The target is a peptidylprolyl isomerase from an unclassified Clostridium.

Target sequence: MSYFEKANNLYNDKEYKKAIDIYKKAIAIKENETASLYNTAVCFIKLQDYDNAIPLLKEALKSKADSRYFFNLGYCHAMLKNTKKALIYFNTAWALDNNDYECEKAINLIIKNLK

Starting binder sequence: MPRSAEELVRELLRDIDRLSGEEIKRRVREILEAYEREGSKDANVEAAKKALRRVARSSPEEVKRAAERAKRRVEVAGLEDAVFVITNLFGGLA

The two are predicted to dock like this:
């Protein structure tokens, strides 16, 4: 079983701290590197550690422009009260996948609460 | 010197309330050409270019409606980044 698969099992069992440790091993050997970066960031988000999730999402974006990475950047910034950055990233996610109902919902909620 | 994509986007935002959908589409084609000349691999630019391509295939009426709907989002967000202007104006355009 690969590091990536072991970490996915730990994530599915909600062992997020342990999953992070194993995803980092996958990253170190470049095993499913972009997916391992993303999944590590999701684990940090589950632990409400938004500050550690953000650089991992930005690193994953270096290899792929993916609406999920921008959505999670928007979410992290929203939770950190960085409202302008949250809007930027949610709109960017929506531009990449304009059928993403969750992006549209998040954008509308932010705009509603600012007035 | 050809104007940068950033300059063209700021001009579009300045003028957009008085432009027809056809005029908006012409400006958008110019912006897309500028991004292509600049050659950036930035993921935010890729998202903006995707939104600009949607404008090119949309009717002038849909484009004008999208711009009008986005006015409040643009006002709320502030407009420091040309990519954000584009994605906020056109990101939801089908």
């Amino acid at each position: 079983m690969s590091y990536f698969e072991k970490a996915n099992n730990l994530y599915n069992d909600k062992e997020y701290k342990k999953a992070i440790d194993i995803y980092k091993k996958a990253i170190a050997i470049k095993e499913n590197e972009t997916a391992s970066l993303y999944n590590t960031a999701v684990c940090f988000i589950k632990l409400q550690d938004y500050d550690n999730a953000i650089p991992l999402l930005k690193e994953a974006l270096k290899s792929k422009a993916d609406s999920r990475y921008f959505f999670n950047l928007g979410y992290c910034h929203a939770m950190l009260k960085n409202t302008k950055k949250a809007l930027i990233y949610f709109n960017t996610a929506w531009a990449l996948d304009n059928n993403d109902y969750e992006c549209e919902k998040a954008i509308n909620l932010i705009i509603k609460n600012l007035k | 010197m050809p104007r940068s994509a950033e300059e063209l986007v700021r001009e579009l935002l300045r003028d957009i309330d008085r432009l027809s959908g056809e005029e908006i589409k012409r400006r958008v084609r110019e912006i897309l050409e500028a991004y292509e000349r600049e050659g950036s691999k930035d993921a935010n630019v890729e998202a903006a270019k995707k939104a600009l391509r949607r404008v090119a295939r949309s009717s002038p009426e849909e484009v004008k409606r999208a711009a009008e709907r986005a006015k409040r989002r643009v006002e709320v967000a502030g407009l420091e980044d040309a990519v954000f202007v584009i994605t906020n104006l056109f990101g939801g355009l089908a």

All structures and binding outcomes here are computational predictions, and none has been measured.

Does the change A47M improve binding, or is it a liability?

Result: It is a predicted liability. Binder A47, in helix 3, rests against target L96, and with methionine there the complex can no longer be modelled with confidence. A close fit made by a methyl group may leave no room for a longer side chain, even a hydrophobic one. The starting design remains the running best.

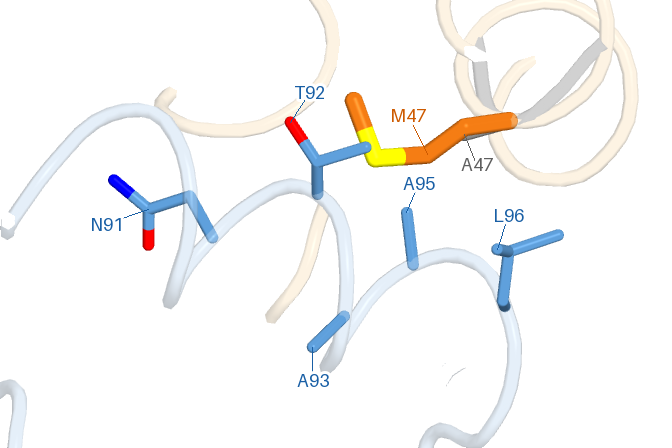
A47M, laid onto the earlier design's pose, near target T92, A95 and L96, with the old side chain gray, the new one orange and target residues blue. Each close-up shows one of several predicted models, with close polar atoms joined by dashes; the text goes by what most predictions agree on, which may be fewer bonds.

How would you rate A77S with F84Y for affinity: positive, negative or null?

Result: Null, most likely, by the prediction. Binder A77 in helix 4 only grazes target K84, and serine grazes both K84 and L87. In binder helix 5, Y84 lies against target I88 just as F84 did. The added hydroxyls find no hydrogen bond across the interface, and neither change is kept.

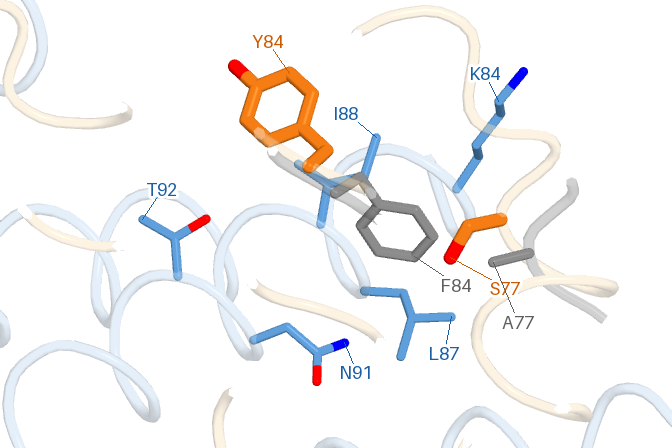
F84Y and A77S, with target K84, L87 and I88.

Is the pair A43G and E46P harmful or helpful?

Result: Harmful, apparently, to modelled binding. In helix 3, binder A43 sits against target A65 and F70, while E46 brushes A65. The variant has no reliable placement on the target. Glycine removes a packing methyl group, and both glycine and proline tend to destabilize helices, so either change could be responsible.

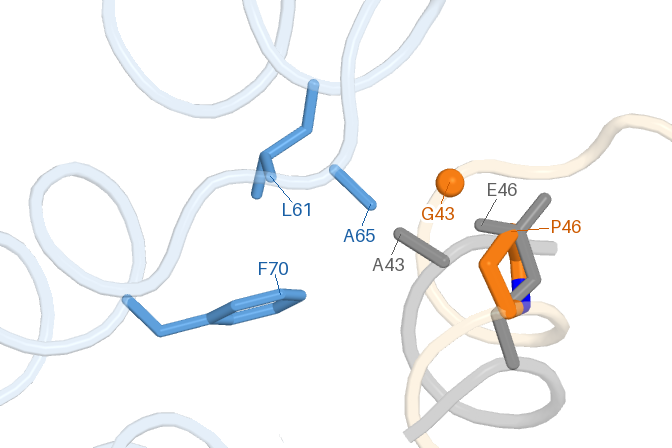
A43G and E46P, with target L61, A65 and F70.

Following A47S and R54M, how does the binder compare with the running best?

Result: It is predicted to bind worse, and its position on the target becomes uncertain. Serine puts a polar group where binder A47 met hydrophobic target L96. Further along helix 3, R54 lay against target A95 and N98 and donated a hydrogen bond to the A95 backbone, which a methionine side chain cannot do. Both are plausible costs, and this step cannot separate them.

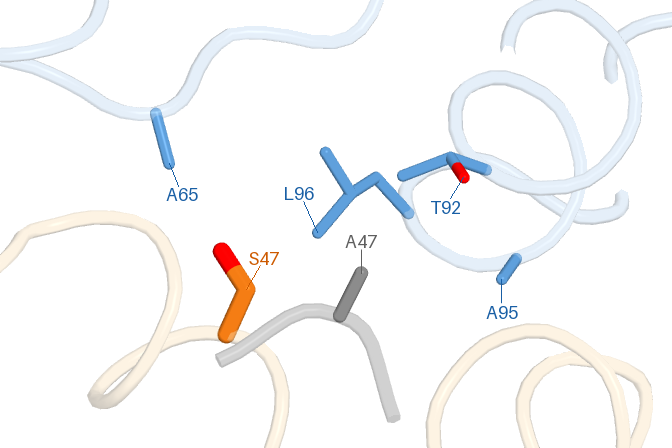
A47S, with target T92, A95 and L96.

What is your verdict on A70V with F84I: a help, a hindrance or neither?

Result: Neither, really, in the calculation. Binder position 70, in helix 4, makes no lasting contact with either side chain. I84 takes over the contact of F84 with target I88, though binder T87 loses its packing against target A95. Position 84 does not seem to need an aromatic ring. The starting design stays.

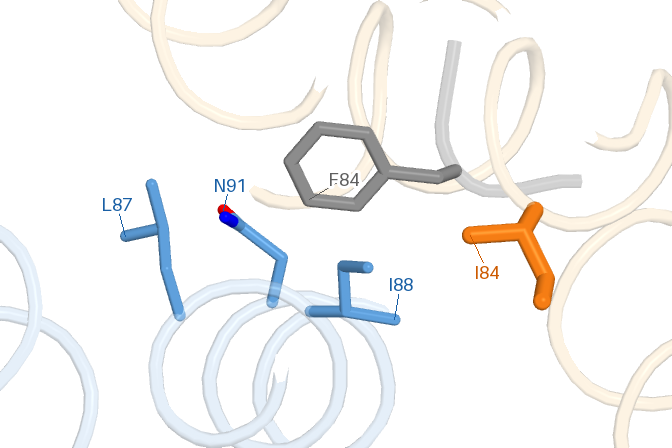
F84I, with target L87, I88 and N91.

Does E46N improve binding, or is it a liability?

Result: The model calls it a liability. Binder E46 has only a glancing contact with target A65, yet the asparagine variant yields no trustworthy complex. That contact hardly explains the result. The lost charge may matter, or asparagine's weaker preference for a helix, a weakness proline shares.

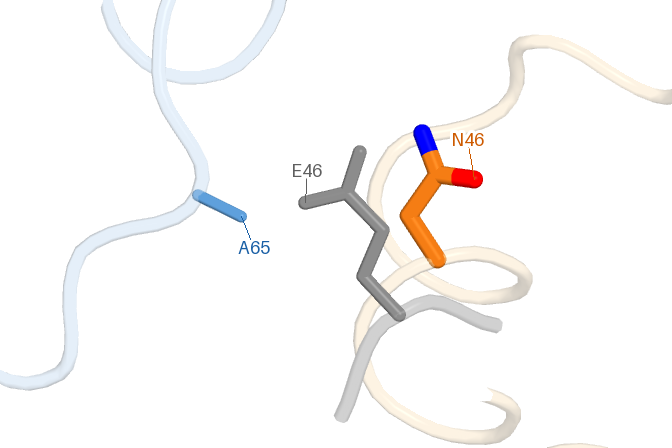
E46N, with target A65.

Would you rate V76A with A82D as positive, negative or null for affinity?

Result: Strongly positive, as predicted. Binder V76 in helix 4 pressed against target L87 and L114, whereas alanine just brushes L114. In the following loop, A82 had no stable contact, and D82 now meets target I88. Binder F84 lets go of I88, while binder L79 settles against target K84 and L87.

One reading is that a smaller residue at 76 lets the loop seat differently. Another is that aspartate, which often stabilizes turns and helix starts, shapes the loop. Neither change can take the credit alone, and both enter the new running best.

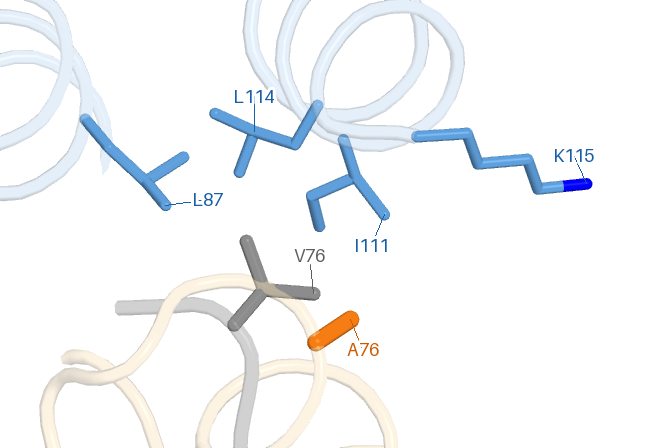
V76A, with target L87, I111 and L114.

Is L89F harmful or helpful?

Result: Helpful, apparently, for computed affinity. Binder L89 in helix 5 had no consistent partner, but phenylalanine reaches target L87, N91 and I107. Its broad ring seems to cover a largely hydrophobic patch that leucine left unused. Next door, binder N88 gains a hydrogen bond to target T92 and packing against A95.

There are losses too: binder N44, R73 and L79 ease away from target F70, I111 and L87, respectively. The balance is favorable, and L89F joins the running best.

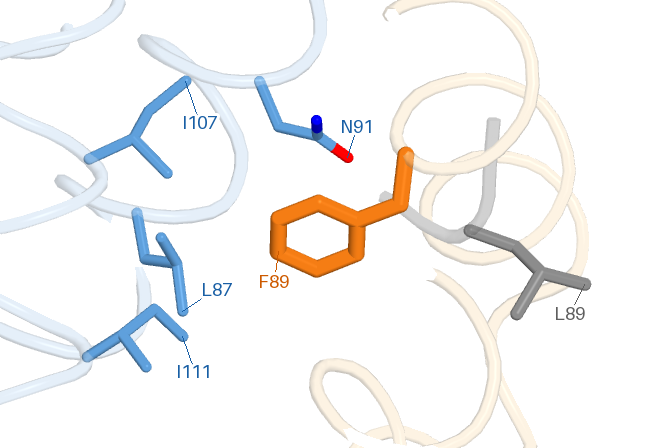
L89F, with target L87, N91, I107 and I111.

After D17E and K50H, how does binding compare with that of the running best?

Result: It is expected to be comparable. Binder position 17, in helix 1, stays out of contact. In helix 3, H50 does what K50 did, lying against target L96 and hydrogen bonding to its backbone. This suggests that a hydrogen bond donor with some bulk serves here, without needing lysine's full charge. Neither change is carried forward.

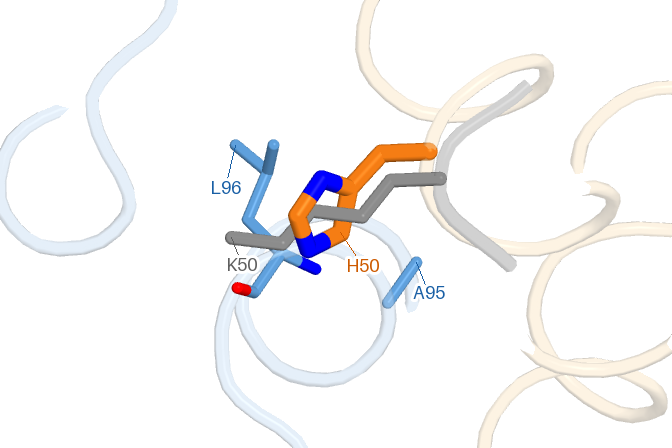
K50H, with target A95 and L96.

Is L79A a help, a hindrance or neither?

Result: A major hindrance to predicted binding. In the running best, binder loop residue L79 nestles against target K84 and I88, and alanine is too short to hold either. New contacts appear, from binder A77 to target L87, V85 to target I88 and the G92 backbone to target N98, but they do not compensate. Since this change comes alone, it marks L79 as a likely anchor.

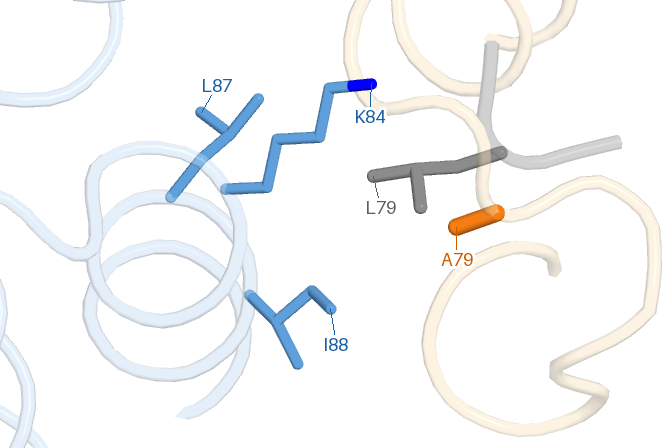
L79A, with target K84, L87 and I88.

Do D82S and G92R improve binding, or are they a liability?

Result: They are a serious liability in the model. Binder D82 by now only skims target I88, as does serine. G92, in binder helix 5, lightly touched target W94 and N98, while arginine lies against W94 and I107 and forms a salt bridge with target E104. Binder N44 regains target F70, but binder R73 loses a hydrogen bond to target N108.

An attractive salt bridge does not guarantee a better design. The loop may depend on aspartate, or the end of the helix on glycine's flexibility, and the pair leaves that open.

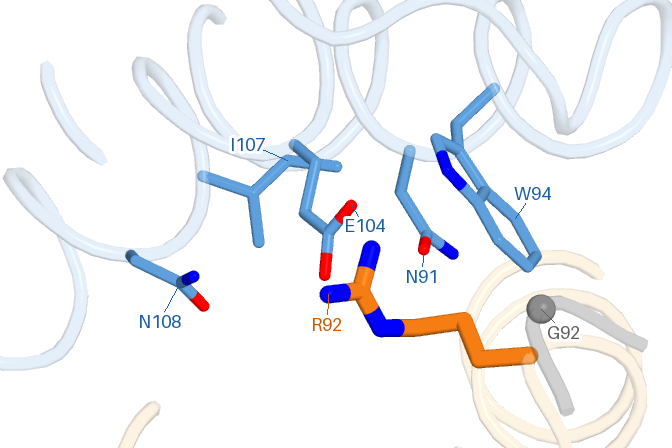
G92R, with target W94, E104 and I107.

How does N44E rate for affinity: positive, negative or null?

Result: Negative, most likely, on the computed evidence. Binder N44 in helix 3 grazes target F70 and T92, and glutamate leans more fully on F70. Binder R73, L79 and V85 also gain packing, against target I111, L87 and I88, respectively. These gains do not explain the decline, though placing a charge against a hydrophobic ring may be costly.

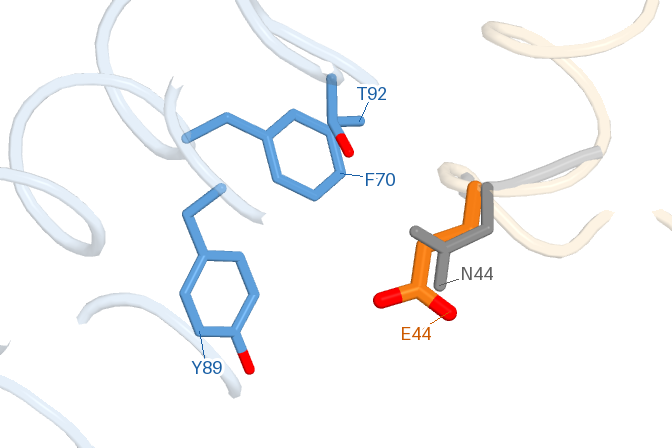
N44E, with target F70, Y89 and T92.

Is L93A harmful or helpful?

Result: Harmful, apparently, in the prediction. Binder L93, in the terminal loop, has no persistent target contact in the running best. Alanine brushes target W94, and binder F89 adds a contact with target I111. The contacts offer no clear explanation, but leucine may support the binder's own structure.

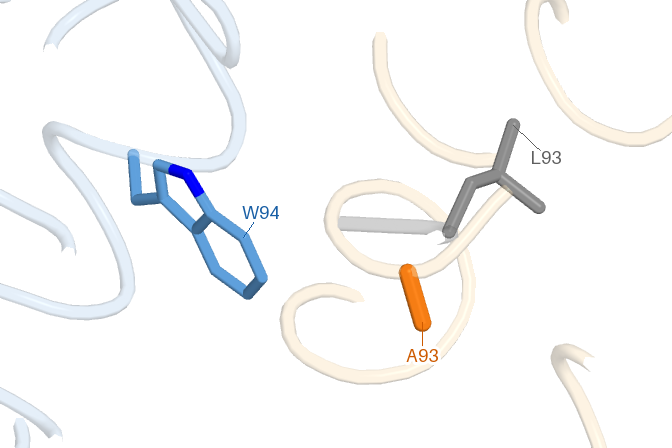
L93A, with target W94.

With R69L and L79Y, how does the binder measure up to the running best?

Result: It is modelled as binding much worse. Binder position 69, in helix 4, contacts the target neither before nor after. Y79 keeps leucine's partners, target K84 and I88, and adds L87 and a hydrogen bond to the K84 backbone. Binder R73 gains target I111, but binder F89 loses target L87. The bulky tyrosine may disturb the neighboring packing, although R69L could also contribute.

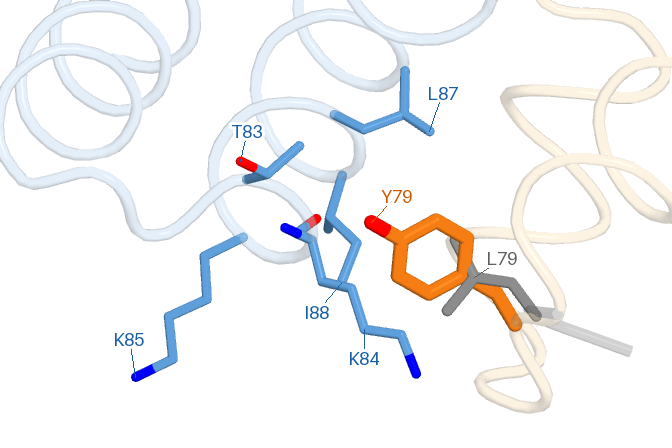
L79Y, with target K84, L87 and I88.

And your verdict on L79H: a help, a hindrance or neither?

Result: A large hindrance, the calculation says. Histidine still meets target K84 and I88, and binder N44 regains target F70. Keeping the same partners is evidently not enough. Taken with the alanine and tyrosine variants, this suggests that the site prefers leucine's branched, nonpolar shape to either a short side chain or a polar ring.

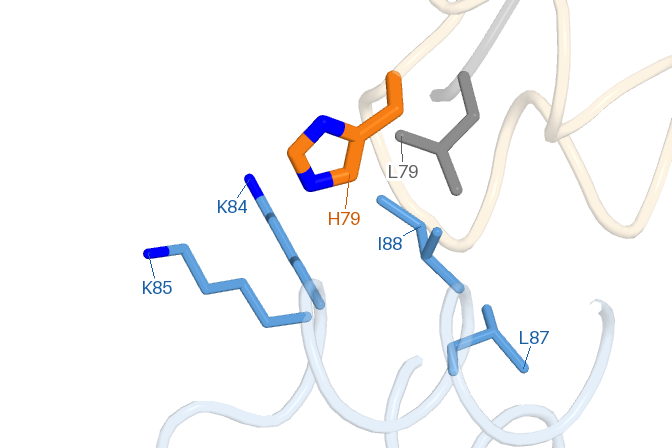
L79H, with target K84, L87 and I88.

Does L79A together with A94L improve binding, or is it a liability?

Result: It is a severe predicted liability. Binder position 79 again loses target K84 and I88. At the binder's last residue, L94 trades alanine's faint contacts with target W94 and E104 for one with N98. Binder V85, F89 and L93 pick up target I88, I111 and W94, respectively. L79A alone was enough for a large drop, and A94L does not rescue it.

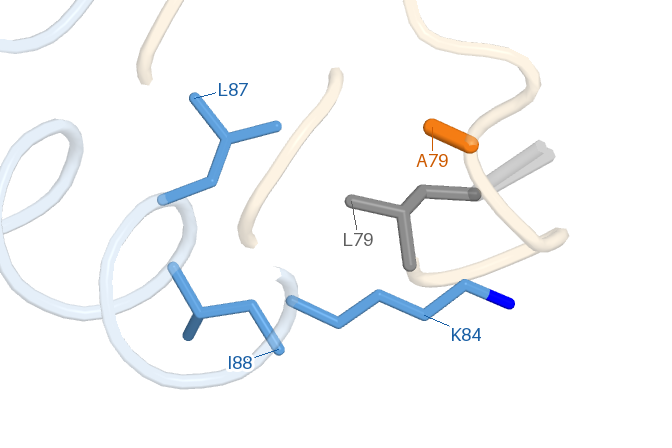
L79A, with target K84, L87 and I88.

Would you call A51V with A76I positive, negative or null for affinity?

Result: Strongly negative, as computed. In binder helix 3, valine turns a light touch on target A95 into firm contact. In helix 4, isoleucine presses on target I111, where alanine only brushed L114. Binder T87 gains target N91 and A95, but binder R54 loses its packing against target N98. The hydrogen bonds from binder R73 to target N108 and binder N88 to target T92 also go. Extra bulk may wedge the surfaces apart, though neither change is tested alone.

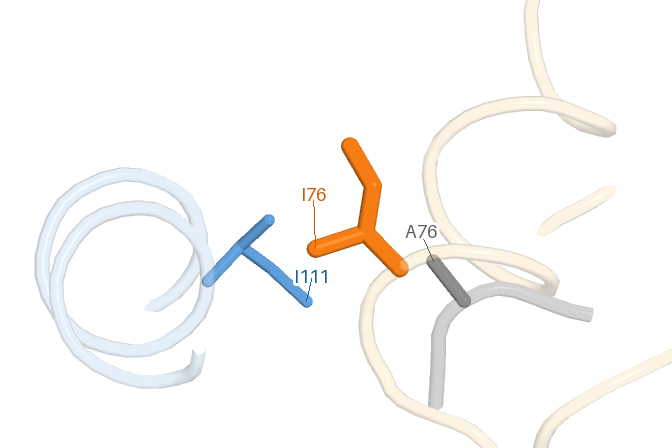
A76I, with target I111.

The best design overall carries V76A, A82D and L89F. It has a confidently modelled interface and is predicted to bind far better than the start.

Final binder sequence: MPRSAEELVRELLRDIDRLSGEEIKRRVREILEAYEREGSKDANVEAAKKALRRVARSSPEEVKRAAERAKRRVEAAGLEDDVFVITNFFGGLA

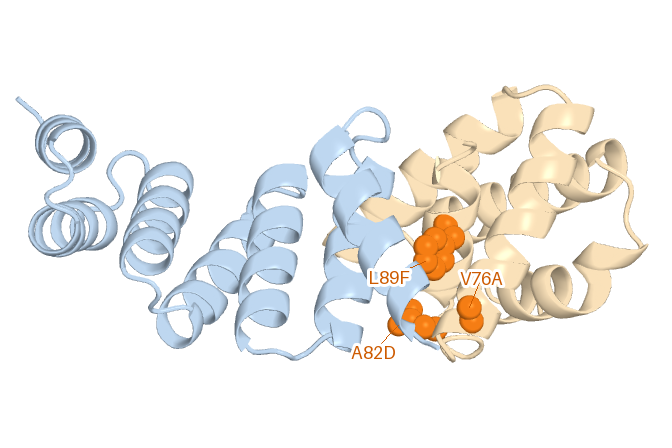
The final complex, with the target pale blue, the binder pale orange and the side chains that differ from the start as orange spheres.

So what does this target want? The predictions favor well-fitted hydrophobic side chains at the main contacts: leucine at binder 79 against target K84 and I88, and phenylalanine at binder 89 against target L87, N91 and I107. They favor alanine at binder 76 with aspartate at 82, supported as a pair. Along helix 3, they favor keeping small residues, with A43 against target A65 and F70 and A47 against target L96.

Hydrogen bonding side chains complete the modelled interface. Lysine or histidine at binder 50 meets the target L96 backbone, R54 the target A95 backbone and N98, R73 target N108, and N88 target T92.

The predictions argue against shrinking binder L79 or giving it a polar ring, enlarging A47, adding bulk at 51 and 76 together, and putting glycine and proline into helix 3. They also favor leaving binder N44, E46 and L93 alone, although these make little or no contact, and they caution against choosing a change just because it adds contacts.